# Fitting a nanobody to the strands of LppV

A face built from β-strands offers a binder few deep pockets. Its backbone is largely busy bonding to itself, while oily, polar and charged side chains stand close together above it. A binder has to cover the oily ones without stranding the polar ones. That was the problem posed by lipoprotein LppV from Mycobacterium adipatum, approached here with a 126-residue nanobody.

The structures and binding effects described here, however plausible, were computed and not measured.

Target sequence: MAASDAEAELRTRPSFEEARQQYRAAIEGWAAQIASMSPELTWHVKEDSWGGCSGDYVDTAGVHTYAYVVFSAPIADEIWPSALDVVRHGAAQLGAANVTTPVDRPGDHHVVFSGNDGVTVEFGTKAAGVLSATSDCRLRRADMPPGS

Starting nanobody: QVQLQESGGGLVQAGGSLTLSCAVSGLKLNLKAMGWFRQAPGKEREFVAAILLIIGEPYYTDSVKGRFTISRDNAKNTVFLQMNSLKPEDTAVYYCAAGRASLIFYLENEPVYEYWGQGTQVTVSS

Co-folded model of the target and the binder:
Amino acid sequence: MAASDAEAELRTRPSFEEARQQYRAAIEGWAAQIASMSPELTWHVKEDSWGGCSGDYVDTAGVHTYAYVVFSAPIADEIWPSALDVVRHGAAQLGAANVTTPVDRPGDHHVVFSGNDGVTVEFGTKAAGVLSATSDCRLRRADMPPGS
Amino acid sequence: QVQLQESGGGLVQAGGSLTLSCAVSGLKLNLKAMGWFRQAPGKEREFVAAILLIIGEPYYTDSVKGRFTISRDNAKNTVFLQMNSLKPEDTAVYYCAAGRASLIFYLENEPVYEYWGQGTQVTVSS
């Protein structure tokens, strides 16, 4: 795909700023629900950032969001299925319904939800629970034509 | 077809330096991480270093911290491993790997990497 065609495709998507807000709110909501399953479990956002796109969009002005949450403790095996269910449903709402499970053993889980164009949600636990979400490629509002 | 091509391996004296490169060609995927693994004769392959391509965040196994530096050039889809203060125990075949996982704590796990190079030999003599 030529860079001009790729940028035209990105102009059809909601802006990077909208995606950043959407993905940040989603991951915080999931983290809050998971923390409510264990009274002493807390969480914080370790990363709320962005980077250049790859693949078909590598030569565009596009960026994608990266949001990353760390929990204060491991997600116990007893609540893991319920916690995973929160993330699975949320990821599907972002279009990330394809599931792979690189690690699945007691005390050590890693699940990856994938969608189109790099949409990814990851949920894992070992030394601590961790959760990330990455958007598809988007243009910053400043890189879009006015009145689009 | 995605292909990973390592270069920069060779024979070096202990205390010396080498730079490994890994170039990705045929890429149509949104890769999020690249890393290096190594396998010494008679041992299982082990994690060395990885980098999150989106933010440039590196992660290293303990035995190489302070001696090895992983870096990227996303414009060329290339990742580098600068290896300084090499020791005989660094002797191994070094493999480049790439994948779509983006949780840095899991980048040491081989199953998160979908694409692998053929390996390049690094030999450190005493």

Residues are numbered sequentially along each chain, without an antibody numbering scheme. Every mutation was in the nanobody, and each mutant was compared with the parent sequence, meaning the best design up to that point.

## The CDR3 leucine and the CDR2 tip

The first mutant was L103Y. The original leucine, in CDR3, lay against the target's Y68, E122, F123, V130 and S132, and its backbone hydrogen-bonded to E122. Owing to L103Y, the predicted complex weakened. The mutant could not be placed reliably on the target, so there were no new contacts to read. Tyrosine may have been too long and rigid for this space.

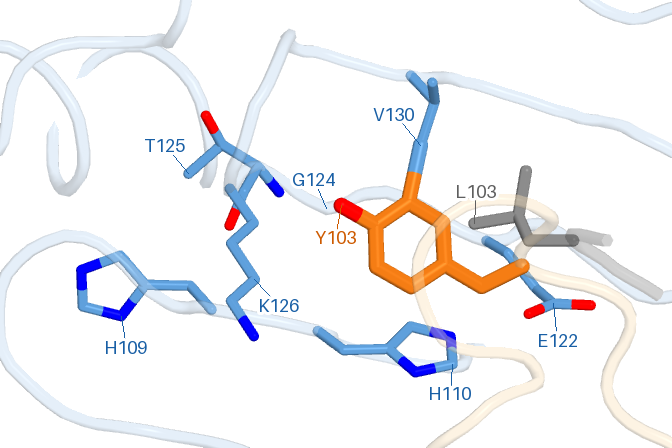
L103Y near the target's H110, E122 and V130, with the old side chain gray, the new one orange and target residues blue. Throughout, dashed lines are the polar contacts of just the one model drawn; a bond that most other predictions lack is treated as absent in the text.

I55V shortened a CDR2 isoleucine that rested on the target's E47 and Y66. In summary, the prediction was a neutral change, and the parent sequence stayed. Valine only grazed the target's S49 and W50, while nearby CDR3 contacts reshuffled. The isoleucine's extra carbon apparently contributed little overall.

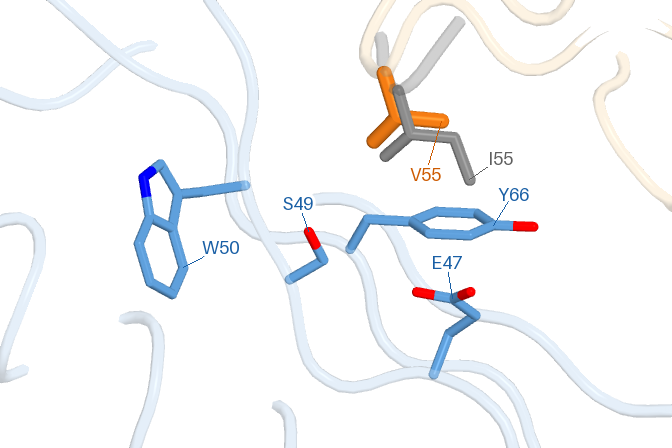
I55V beside the target's E47, S49, W50 and Y66.

K28A/L103Y paired the same leucine replacement with the trimming of a CDR1 lysine that brushed the target's M1 and D56. The predicted outcome was a greatly destabilized complex. Again no dependable binding position emerged. The tyrosine was already suspect, and whatever K28A added had no visible structural explanation.

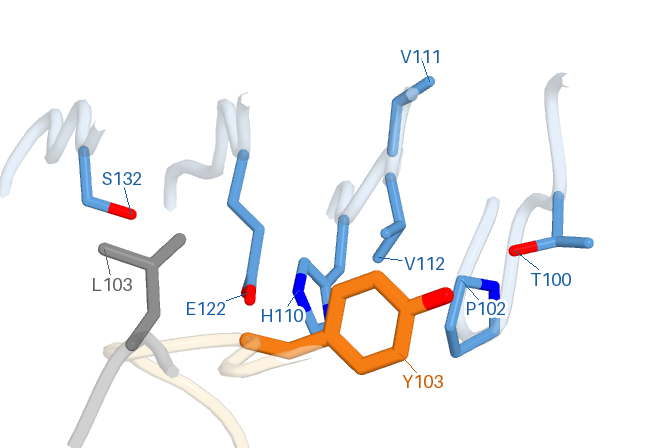
L103Y from this mutant, laid onto the earlier design's pose near the target's H110, V112, E122 and S132.

I55Y put an aromatic ring in place of the isoleucine touching the target's E47 and Y66. Owing to this mutation, modelled binding weakened sharply, and the nanobody's position became uncertain. Since valine had been tolerated, the position may have accepted a smaller side chain more readily than a bulky one.

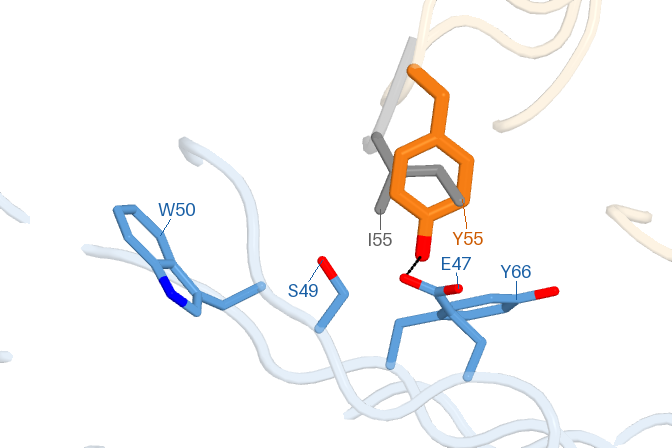
I55Y beside the target's E47, S49, W50 and Y66.

## CDR3 along the target's Y68 and H110

I104P replaced an isoleucine that made only glancing contact with the target's Y68. The prediction amounted to an improvement, and this mutant became the parent sequence. Proline settled against Y68, while the nanobody's L52 gained contact with the target's Y66, and its F105 with the target's K126. Proline rings sit well on aromatic faces and also restrict the backbone, so this one may have both improved the fit and steadied the loop.

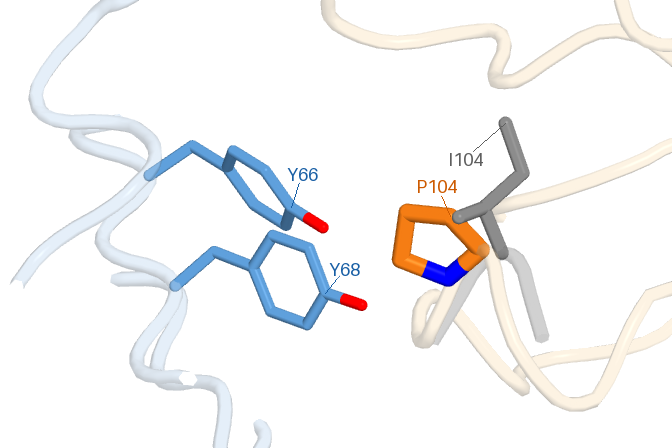
I104P beside the target's Y66 and Y68.

L103Y was then tried beside the new proline, where the leucine kept its earlier partners and also reached the target's L131. The computed outcome was a much less stable complex, once more without a trustworthy pose. The neighboring proline evidently did not make tyrosine acceptable.

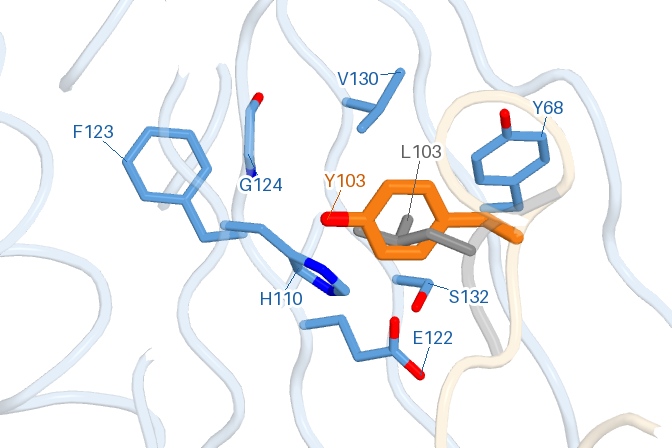
L103Y among the target's Y68, E122, F123, V130 and S132.

L29F/Y106W enlarged a residue in CDR1 and another in CDR3. L29 had no lasting target contact, whereas Y106 lay on the target's H110, G124 and V130 and hydrogen-bonded to the backbone of its H109 and T125. Owing to the pair, the predicted complex strengthened, and both mutations were carried forward.

W106 gave up those backbone bonds for a hydrogen bond to the target's D108 and spread across its V103, H110, G124, T125 and V130. F29 merely skimmed the target's loops around S54 and D117. Tryptophan's broad ring and NH donor plausibly suited a flat patch with an acid at its edge, though this mutant alone could not divide the credit.

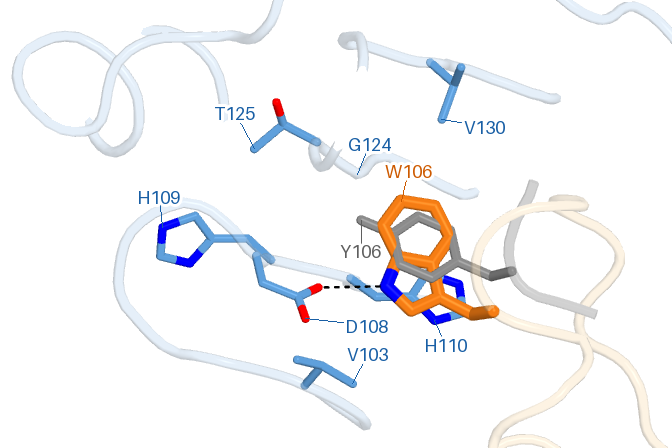
Y106W among the target's V103, D108, H110, G124, T125 and V130.

## The edges of the interface

F29H/L52F/I55K changed CDR1 and CDR2 together. F29 had been skimming the target's S54, G55, D117 and G118, while L52 lightly touched its Y66 and I55 leaned on that same ring. In sum, the prediction was a setback. H29 met the target's D117, F52 met its Y66, and K55 formed a salt bridge with its E47. However, the nanobody's I54 lost the target's W50 and G51, and L103 lost the target's F123. An exposed salt bridge often earns little, and the new contacts may not have repaid those losses.

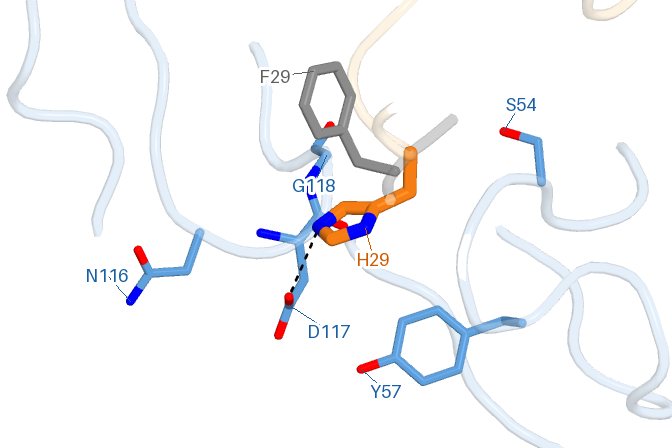
F29H near the target's S54, D117 and G118.

V112L lengthened a CDR3 valine that was just within reach of the target's H110. The predicted outcome was severe destabilization of the complex. Yet leucine made contact with the target's P102 and H110, and the nanobody's S102 regained a backbone hydrogen bond to the target's Y66. These contacts did not explain the result.

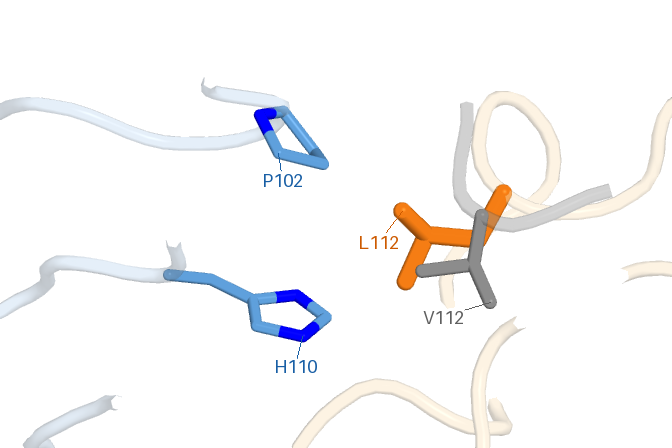
V112L beside the target's P102 and H110.

K28T/F105D/E108D made the nanobody more acidic. K28 had brushed the target's G55 and D56, F105 had covered its K126, A127, A128 and V130, and E108 had grazed its K126. Owing to these mutations, the modelled complex strengthened, and all three entered the parent sequence.

D105 traded the ring's contacts for a backbone hydrogen bond to the target's K126. T28 lightly touched the target's S54 and G55, and the nanobody's D108 had no steady partner. Removing a positive charge near the target's D56 and adding a negative one near its K126 may have helped, but no salt bridge appeared and no mutation was tested alone.

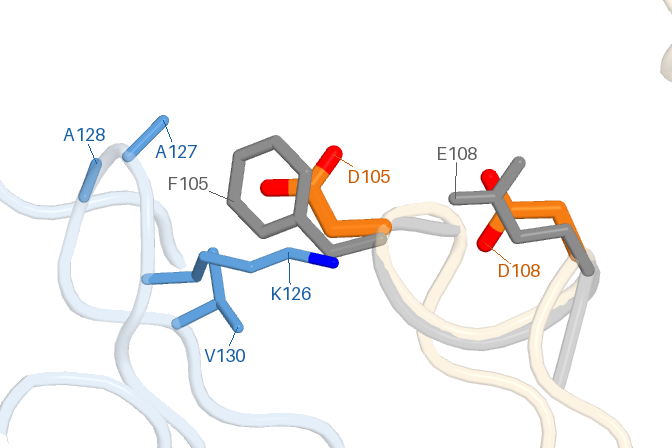
F105D and E108D near the target's K126, A127, A128 and V130.

## The hydrogen bonds at the target's E122 and G118

N30S/S102N/D105W altered three hydrogen-bonding residues. N30 had bonded to the backbone of the target's G118, S102 to its E122 through both backbone and side chain, and D105 to its K126 through the backbone. In summary, the prediction was a major setback. S30 lost its bond, and N102 lost the side-chain bond to E122 while reaching the target's Y66 and T134. W105 kept the backbone bond and covered the patch once occupied by phenylalanine. Losing well-placed polar contacts may have outweighed the added surface, though no single mutation could be blamed.

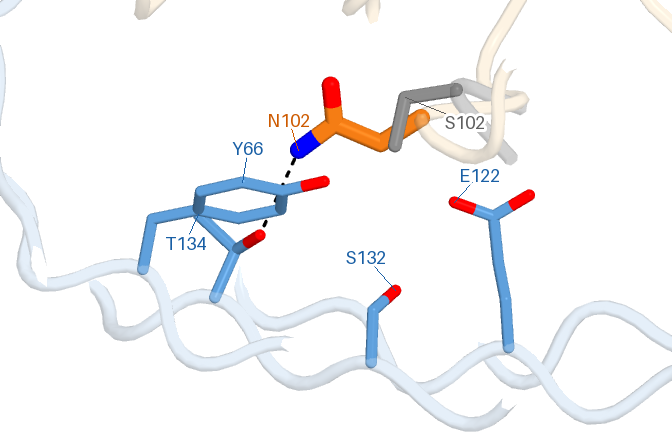
S102N among the target's Y66, E122, S132 and T134.

I55F/S102L enlarged the isoleucine resting on the target's Y66 and replaced the serine bonded to its E122. The computed outcome was a far less stable complex. F55 touched the target's S49 and Y66, while L102 touched Y66 and kept only the backbone bond to E122. The nanobody's P104 also lost the target's Y68. Like asparagine, leucine at 102 failed to replace the serine's side-chain bond, but a ring at 55 had also fared badly before, so either could have been responsible.

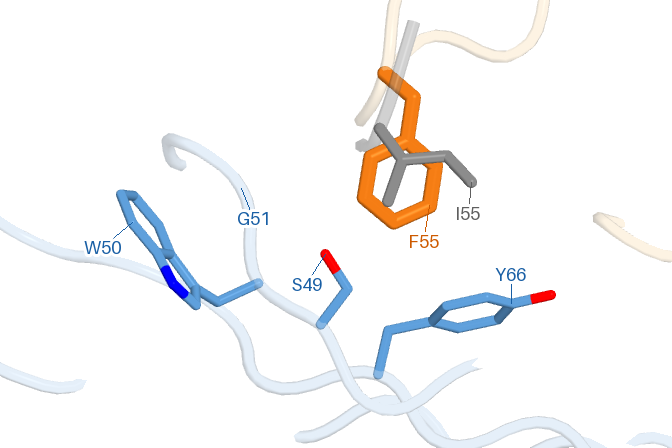
I55F beside the target's S49, W50, G51 and Y66.

## Side-chain size across the three loops

F29A removed the CDR1 ring that by now rested on the target's D117. With this mutation, the predicted complex held about as before, and the parent sequence kept F29. Alanine only brushed the target's G118. The ring thus seemed dispensable, suggesting that Y106W had supplied most of the earlier gain from L29F/Y106W.

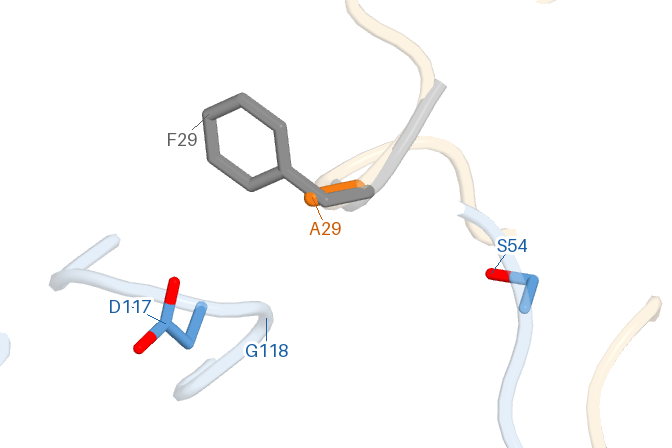
F29A near the target's S54, D117 and G118.

A101G/L103F changed an alanine lightly touching the target's H110, V112 and E122, along with the leucine set against its Y68, E122, F123 and V130. The prediction added up to a large setback. G101 only grazed E122. F103 extended to the target's L131 and S132 but lost the backbone bond to E122, and the nanobody's N30 and K32 lost their bonds to the target's G118. As suspected for tyrosine, a ring at 103 may have displaced the binder, although glycine could also have loosened the loop.

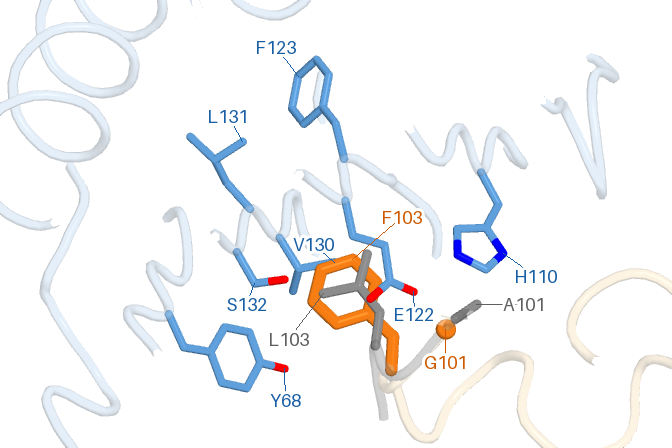
L103F and A101G near the target's Y68, H110, E122, F123 and V130.

L52I rearranged the branching of a CDR2 leucine at the fringe of the target's Y66. The predicted outcome was an essentially unchanged complex, so L52 stayed. Isoleucine touched Y66 just as lightly, probably leaving its shape little chance to matter.

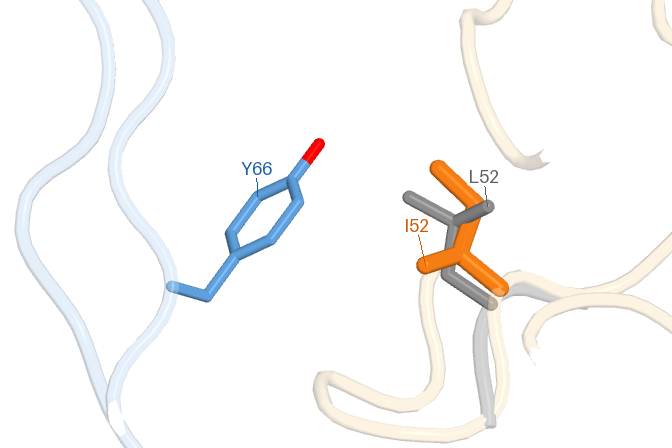
L52I beside the target's Y66.

## The whole interface

The best design carried K28T/L29F/I104P/F105D/Y106W/E108D. Its predicted binding was far better than the starting nanobody's, and its interface was modelled with confidence.

Final nanobody: QVQLQESGGGLVQAGGSLTLSCAVSGLTFNLKAMGWFRQAPGKEREFVAAILLIIGEPYYTDSVKGRFTISRDNAKNTVFLQMNSLKPEDTAVYYCAAGRASLPDWLDNEPVYEYWGQGTQVTVSS

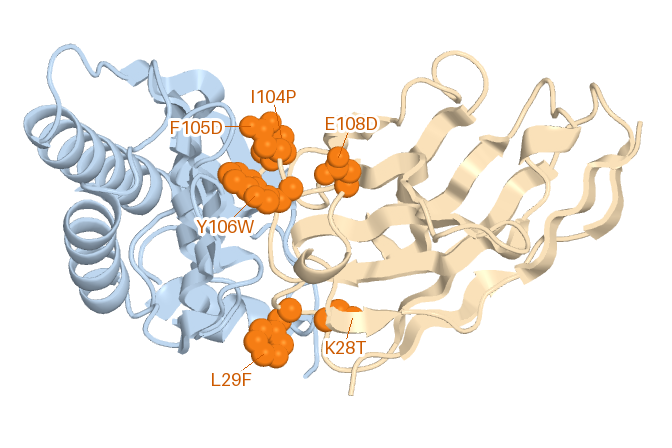
The final complex, with the target pale blue, the nanobody pale orange and side chains that differ from the start shown as orange spheres.

The predictions favor a binder anchored by CDR3. They point to a small hydrogen-bonding serine at 102 facing the target's E122, leucine at 103 between its Y68 and V130, proline at 104 against its Y68, and tryptophan at 106 spanning its H110 and V130 while bonding to its D108. At 105, a backbone bond to the target's K126 accompanied the gain, and an aromatic side chain appeared unnecessary.

In support, the preferred model keeps the nanobody's N30 and K32 bonded to the backbone of the target's G118, with modest aliphatic side chains at 54 and 55 near the target's H64 and Y66. Binder positions 29 and 52 appear more forgiving. The predictions argue against aromatic rings at binder positions 55 and 103, leucine at 112 and, less certainly, larger replacements for S102. On this face, added contact often came with weaker predicted binding, so they favor a close fit that preserves the existing hydrogen bonds.